Fitting a nanobody to the helical face of an HPt domain

How can a binder grip a surface where greasy and polar side chains lie side by side? The target, an HPt domain-containing protein from a Crocinitomicaceae bacterium, presents a largely helical face that mixes leucine, isoleucine and methionine with glutamines and acidic residues. Covering the hydrocarbon is favorable, but any polar group buried along with it needs a partner to replace the water it loses.

Target sequence: MMQGNTSLVDDLVVHFVNHTPQLIDRFEVSLNAGDWNALFGATQRLMSSFRLLQQTEAIDLLNALNEQQVQIMTVTERSQLCQQLRVAVEEFA

Starting nanobody (VHH): QVQLQESGGGLVQPGGSLRLSCAASGTISSTNLHGWYRQAPGKERELVASIITKGLLVYAESVEGRFTISRDNVKNTLYLQMNSLKPEDTAMYYCRDYKSSSWGQGTQVTVSS

Co-folded model of the target and the binder:
């Protein structure tokens, strides 16, 4: 009904910019726990948020993750992945 | 399973350079975790430089600006260019791909005057 209403689009974008950092926090908890099932769920929620924010680079990073590499990532690698996701939100904001 | 062979280490003076090579028996993925790690005597193995998903480059803070990770897809070889070497860089260096099941023998880098 409200196609092309920039005010509604702005409100949605603000919501996702404000909420996505919490989704990244949950993703990081699951990543650090080595819980692939929880991580998969957290990834899907992040993917939905990044699609709305049109953050293709962040989506590509998330899509490339697999269980084998997650299980062997170092603390530094996990932290840098999460930081890259946070940068994607900050660059949009 | 991928088997990896490190080479290129040696003895070098502070400020010198070395280039490490990692030859692989199978394809090193451009979209998945692969990188260089090191272990000094009495210390735990630590990240030096790696490539995570979709080409995200990660460097340990202690080597950023001095070391460069790269890959030659034709030769199926991972490289670590190490410049401005310091005594603190002395360690055994290992490469790893997410499909490798164990660490290899590594290649020794010794930085000493």
């Amino acid at each position: 009904m409200m196609q092309g209403n920039t005010s509604l689009v702005d409100d949605l974008v603000v919501h996702f910019v404000n909420h996505t950092p919490q989704l990244i926090d949950r993703f990081e908890v699951s990543l650090n726990a080595g819980d692939w099932n929880a991580l998969f769920g957290a990834t899907q929620r992040l993917m939905s948020s990044f699609r709305l924010l049109q953050q293709t680079e962040a989506i590509d990073l998330l899509n490339a993750l697999n269980e084998q590499q997650v299980q062997i990532m170092t603390v530094t690698e996990r932290s840098q992945l999460c930081q890259q996701l946070r940068v994607a939100v900050e660059e949009f904001a | 399973q991928v088997q990896l062979q490190e080479s290129g280490g040696g003895l070098v003076q502070p400020g010198g350079s070395l280039r490490l090579s990692c030859a692989a028996s199978g394809t090193i993925s451009s979209t998945n975790l692969h990188g260089w790690y090191r272990q000094a005597p009495g210390k735990e193995r630590e990240l030096v430089a790696s490539i995570i998903t979709k080409g995200l480059l990660v460097y340990a803070e202690s080597v950023e600006g001095r070391f460069t990770i790269s890959r030659d897809n034709v030769k199926n070889t991972l490289y670590l260019q190490m410049n401005s070497l310091k005594p603190e860089d002395t360690a055994m260096y290992y490469c790893r791909d997410y499909k490798s099941s164990s660490w290899g023998q590594g290649t020794q880098v010794t930085v000493s005057s």

All structures and outcomes here are computed, with binding predicted from a model's score for the interface rather than measured. Residues are numbered sequentially along each chain, not by an antibody scheme. Each round mutates the running best, initially the starting nanobody, and is compared with it.

In round 1, what happens when leucine 33, in the binder's CDR1 loop, changes to lysine?

Result: The variant is predicted to bind far worse. Leu33 rests against the target's Gln69, Ile72 and Met73, whereas the lysine variant has no reliable docked position. A charge is probably costly beside this largely nonpolar patch.

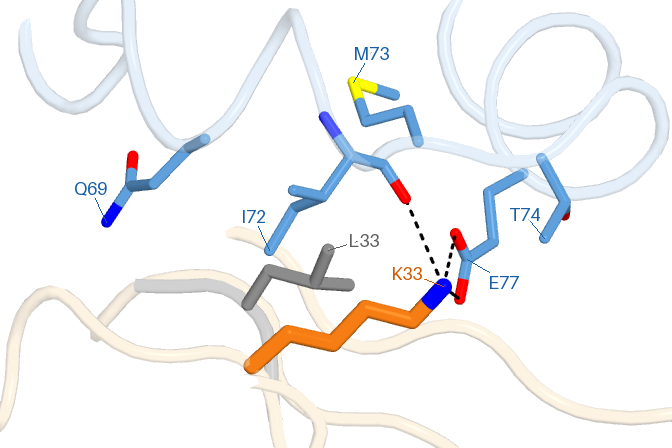
Leucine 33 to lysine near the target's Gln69, Ile72, Met73, Thr74 and Glu77, with the old side chain gray, the new one orange and target residues blue. Throughout, dashed lines are the polar contacts of just the one model drawn; only those that persist from model to model count as bonds in the text.

How does round 2, isoleucine 52 to lysine in CDR2, fare?

Result: It scores far below the running best. Ile52 lies against the target's Met73 and Glu77, and with lysine the model cannot place the binder confidently. Although lysine could in principle pair with the glutamate, the spot seems to favor a compact hydrocarbon.

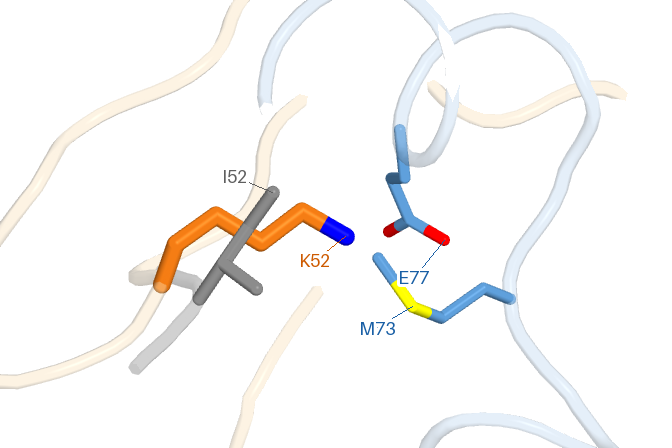
Isoleucine 52 to lysine, overlaid on the earlier pose beside the target's Met73 and Glu77.

What does leucine 33 to proline do in round 3?

Result: The mutation is predicted to be strongly deleterious. No dependable pose replaces the one in which leucine meets the target's Gln69, Ile72 and Met73. Proline is nonpolar, but it restricts the backbone and lacks an amide hydrogen, so it may distort CDR1.

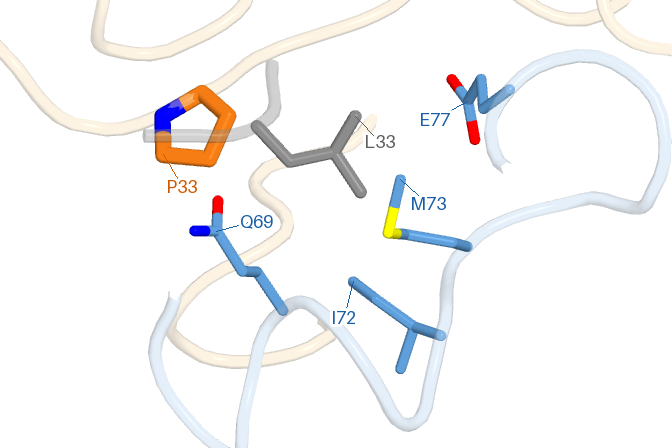
Leucine 33 to proline, overlaid on the earlier pose near the target's Gln69, Ile72, Met73 and Glu77.

Round 4 combines threonine 53 to valine in CDR2 with tyrosine 98 to arginine in CDR3. What follows?

Result: The pair underperforms badly in silico. Thr53 touches the target's Ala64, and Tyr98 lies along its Gln68 and Gln69, but the variant's placement is uncertain. One mutation removes a hydroxyl and the other trades an aromatic ring for a charge, and their effects cannot be separated.

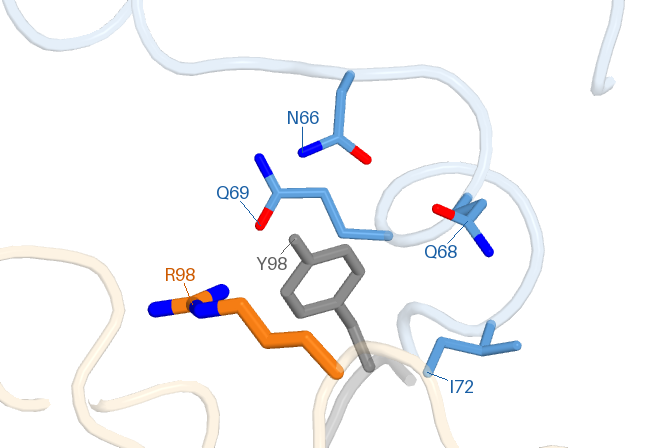
Tyrosine 98 to arginine, overlaid on the earlier pose near the target's Asn66, Gln68, Gln69 and Ile72.

What if round 5 pairs arginine 96 to threonine with tyrosine 98 to arginine, both in CDR3?

Result: This design is far inferior by the score. Arg96 contacts the target's Ile72 and Tyr98 the neighboring glutamines, while the variant finds no convincing pose. Arg98 is common to this round and the previous one, which makes it suspect, though it is never tested alone.

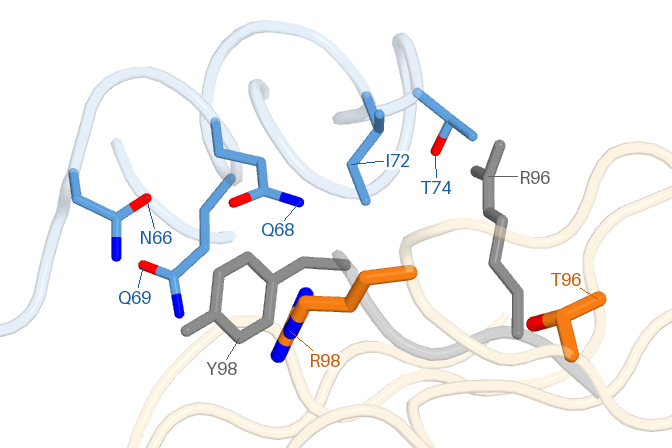
Tyrosine 98 to arginine and arginine 96 to threonine, near the target's Asn66, Gln68, Gln69, Ile72 and Thr74.

In round 6, what comes of leucine 33 to methionine?

Result: The variant is predicted to bind better and becomes the running best. Unlike leucine, Met33 keeps no steady contact with the target. The binder's Val58 now reaches the target's Glu77, and its Tyr98 reaches Ile72. Meanwhile, its Asn32 loses a hydrogen bond to the backbone of Ala64, Tyr37 loses one to Glu77, and Leu47 leaves Thr76. These exchanges do not clearly explain the gain, although a flexible, unbranched, uncharged side chain may let the binder settle differently.

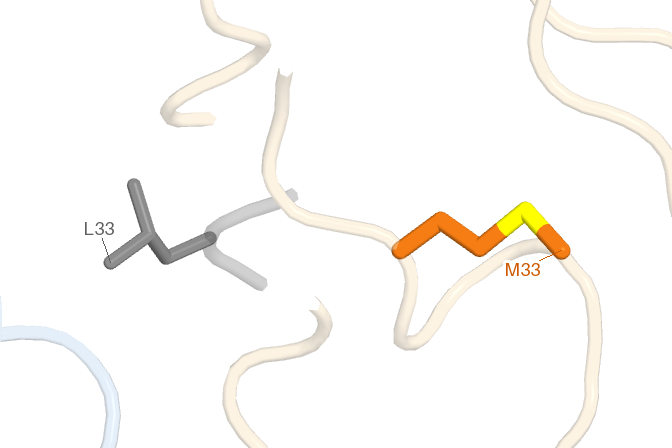
Leucine 33 to methionine, with the old binder overlaid on the new pose and no target residue near enough to draw.

What is the effect of threonine 53 to tryptophan in round 7?

Result: It scores far below the Met33 design. Thr53 now sits against the target's Leu61 and Ala64, and the tryptophan variant cannot be docked with confidence. The large indole ring probably lacks room so close to the helix.

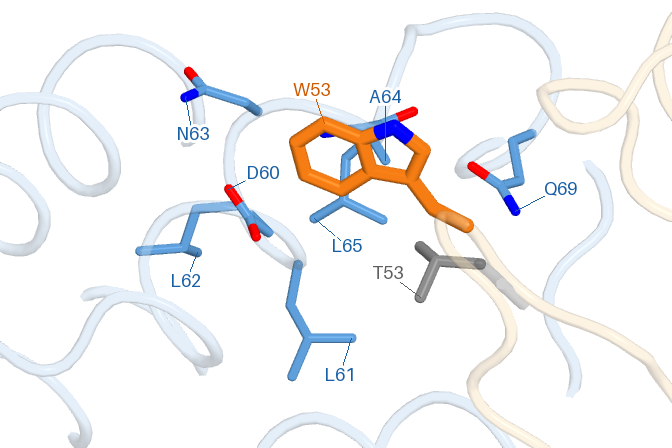
Threonine 53 to tryptophan, overlaid on the earlier pose near the target's Asp60 through Leu65 and Gln69.

How does serine 50 to glycine, in CDR2, perform in round 8?

Result: Predicted binding is much worse. Ser50 forms a hydrogen bond with the target's Glu77, and the glycine variant has no reliable pose. Removing the hydroxyl likely deprives the carboxylate of a partner, and glycine may also loosen the binder's backbone.

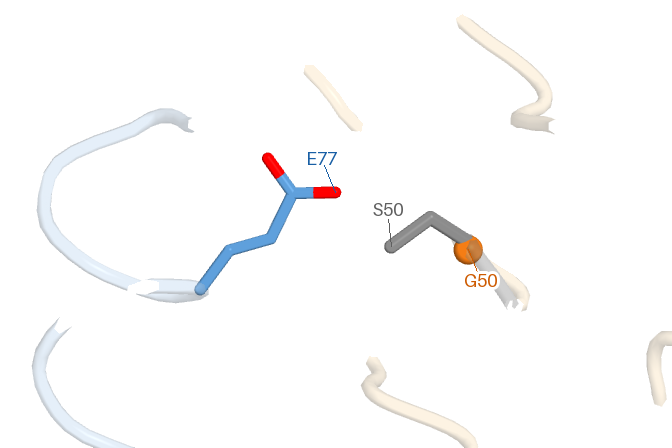
Serine 50 to glycine, overlaid on the earlier pose beside the target's Glu77.

Round 9 changes leucine 56 to serine in CDR2. What does that do?

Result: The mutation is predicted to be highly deleterious. Leu56 leans on the target's Leu81, whereas serine leaves the binder's position unresolved. A short polar side chain presumably cannot cover that hydrophobic surface.

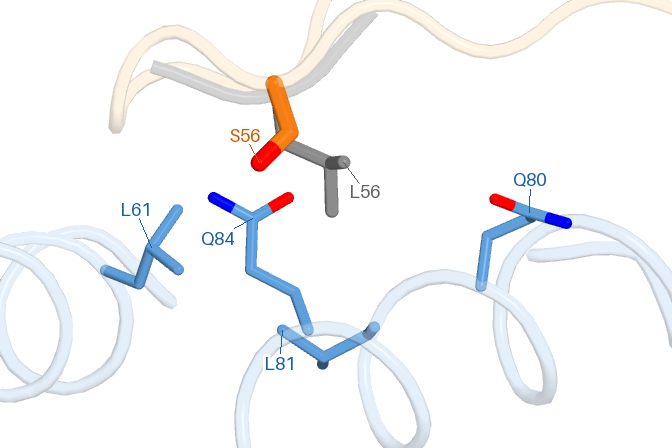
Leucine 56 to serine, overlaid on the earlier pose near the target's Leu61, Gln80, Leu81 and Gln84.

And histidine 34 to glutamine, in CDR1, in round 10?

Result: It underperforms by a wide margin in silico. In the running best, His34 both touches the target's Ile72 and hydrogen bonds to its Glu77. With glutamine, no trustworthy pose emerges. An amide can also donate hydrogen bonds, so the ring's shape and rigidity may matter.

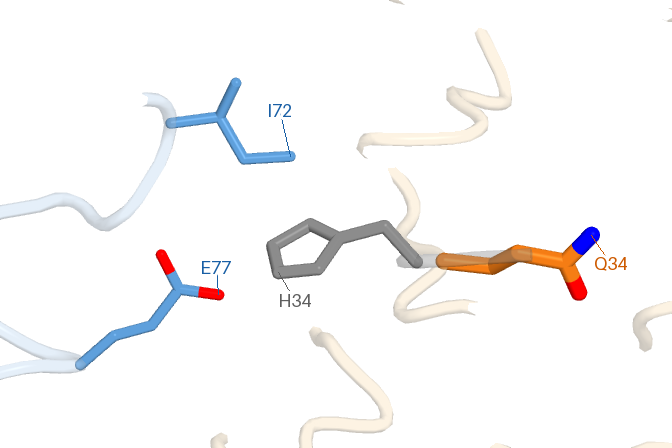
Histidine 34 to glutamine, overlaid on the earlier pose beside the target's Ile72 and Glu77.

Where does threonine 53 to isoleucine leave the design in round 11?

Result: It is inferior by the score. Ile53 keeps threonine's contact with the target's Leu61 but exchanges Ala64 for Leu65, and the binder's Val58 gains the target's Thr76. These contacts offer no obvious reason for the decline. Taken with the tryptophan and valine variants, it suggests that threonine's small size or its hydroxyl suits this position.

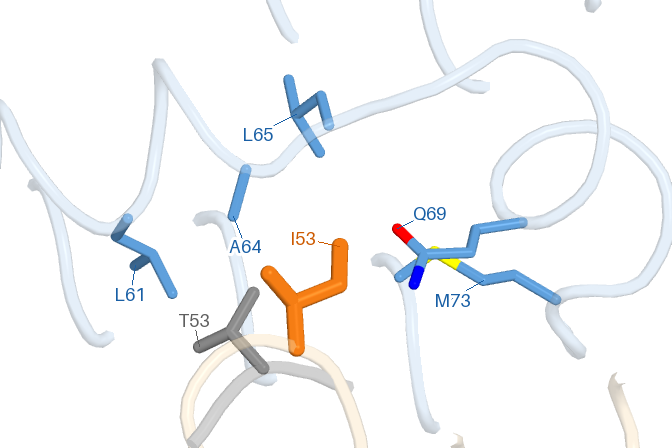
Threonine 53 to isoleucine, near the target's Leu61, Ala64, Leu65, Gln69 and Met73.

What happens in round 12, with isoleucine 52 to glutamate and leucine 56 to tyrosine?

Result: The double mutant is predicted to bind far worse. In the running best, Ile52 meets the target's Met73 and Glu77 and hydrogen bonds through its backbone to Gln69, while Leu56 meets Leu81. The variant has no dependable pose. Repulsion between the new glutamate and Glu77 is plausible, but tyrosine's share is unknown.

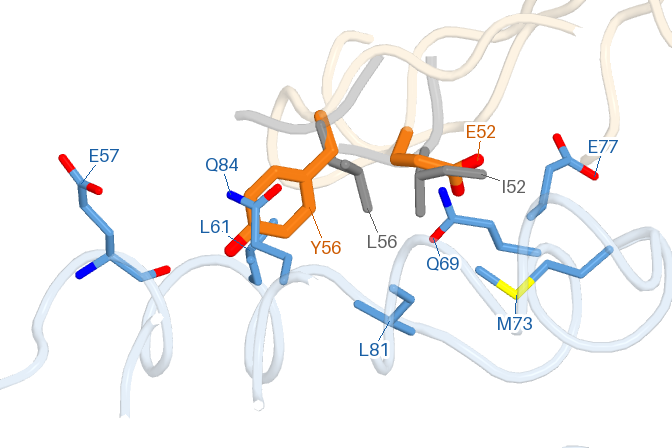
Isoleucine 52 to glutamate and leucine 56 to tyrosine, overlaid on the earlier pose near target residues including Leu61, Met73, Glu77 and Leu81.

How does round 13, leucine 56 to phenylalanine, compare?

Result: It outperforms the running best in silico and takes its place. Where leucine reaches only the target's Leu81, Phe56 spans Leu61, Gln80, Leu81 and Gln84. The broad nonpolar ring likely covers the leucines while lying against the glutamines. Elsewhere, the binder's Met33 gains contact with the target's Leu65 and a backbone hydrogen bond to Gln69, and its Leu47 returns to Thr76.

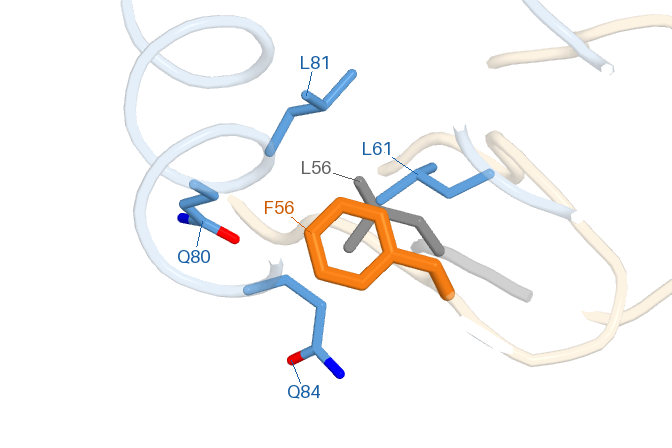
Leucine 56 to phenylalanine, beside the target's Leu61, Gln80, Leu81 and Gln84.

Round 14 brings glycine 55 to threonine in CDR2 and serine 101 to asparagine in CDR3. How do they fare?

Result: Together they are predicted to be beneficial, and both are carried forward. Gly55 has no lasting target contact, whereas Thr55 grazes the target's Glu57. Ser101 only brushes the target's Ile72, while the longer Asn101 rests against it. The binder's Met33 loses its contact with Leu65. Fuller coverage at the edges may help, but neither mutation can be credited alone.

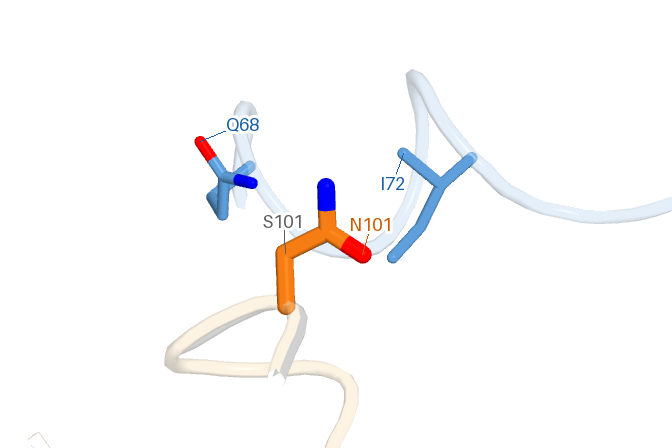
Serine 101 to asparagine, beside the target's Gln68 and Ile72.

What follows from phenylalanine 56 to isoleucine with arginine 96 to tryptophan in round 15?

Result: The pair scores below the running best. The binder adopts a different pose, in which Ile56 keeps the target's Gln80, Leu81 and Gln84 but trades Leu61 for Glu77. Trp96 gives up arginine's contact with the target's Ile72 and only skims Asn66. Either loss of hydrophobic contact could contribute.

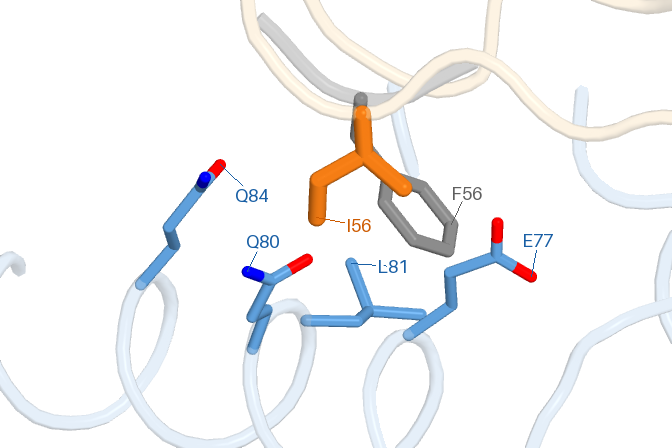
Phenylalanine 56 to isoleucine near the target's Glu77, Gln80, Leu81 and Gln84, with the old binder overlaid on the new pose.

In round 16, what does changing methionine 33 to leucine, the starting residue, do?

Result: It is predicted to bind far worse. Met33 lies against the target's Gln69 and hydrogen bonds to it through the backbone, while Leu33 makes no stable contact. The binder's Ile52 also loses the target's Glu77, and its Val58 loses Thr76. As in round 6, methionine is favored, perhaps because a branched side chain changes how the neighboring loops sit.

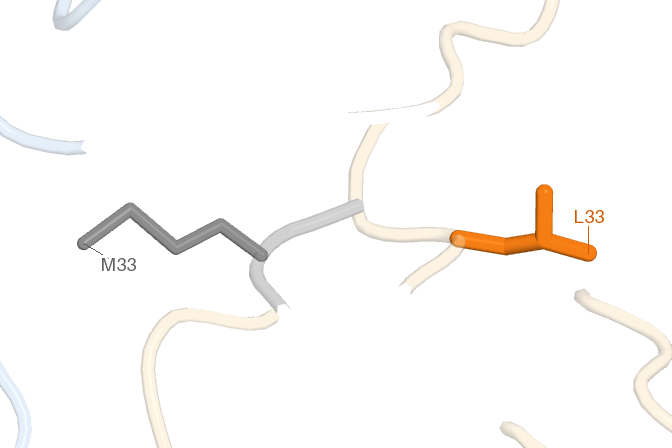
Methionine 33 to leucine, with the old binder overlaid on the new pose and no target residue near enough to draw.

The best design overall is that of round 14, carrying Met33, Thr55, Phe56 and Asn101. It scores far above the starting nanobody, and its interface is predicted with confidence.

Final sequence: QVQLQESGGGLVQPGGSLRLSCAASGTISSTNMHGWYRQAPGKERELVASIITKTFLVYAESVEGRFTISRDNVKNTLYLQMNSLKPEDTAMYYCRDYKSNSWGQGTQVTVSS

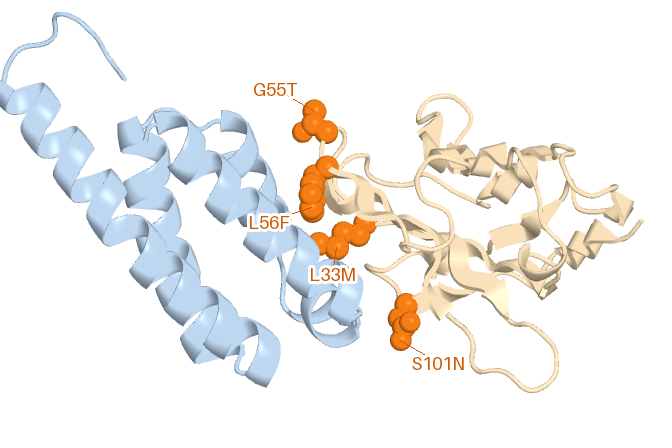
The whole final complex, with the target pale blue, the binder pale orange and the side chains that differ from the start as orange spheres.

What, then, does this target want from a binder? The predictions favor a broad nonpolar ring at binder position 56, covering the target's Leu61 and Leu81, and a flexible methionine at 33, beside its Gln69. They also favor hydrogen bond donors around the target's Glu77, supplied in the final design by Ser50 and Tyr98. His34 is worth keeping, although it is not among the final contacts.

Around these, the modelled interface uses the binder's hydrophobic Leu47, Ile52 and Val58 near Glu77, and a small threonine at 53 against Leu61. The binder's Arg96, Tyr98 and Asn101 gather on the target's Ile72, though the evidence for these side chains, as for Thr55, comes only from paired mutations. At the margins, the binder's Tyr37 meets the target's Thr74, and the backbone of its Tyr59 hydrogen bonds to Gln80.

The predictions argue against lysine at binder positions 33 and 52, proline or leucine at 33, extra bulk at 53, serine at 56, and removing the hydroxyl at 50. Less certainly, they also disfavor glutamate at 52 and arginine at 98.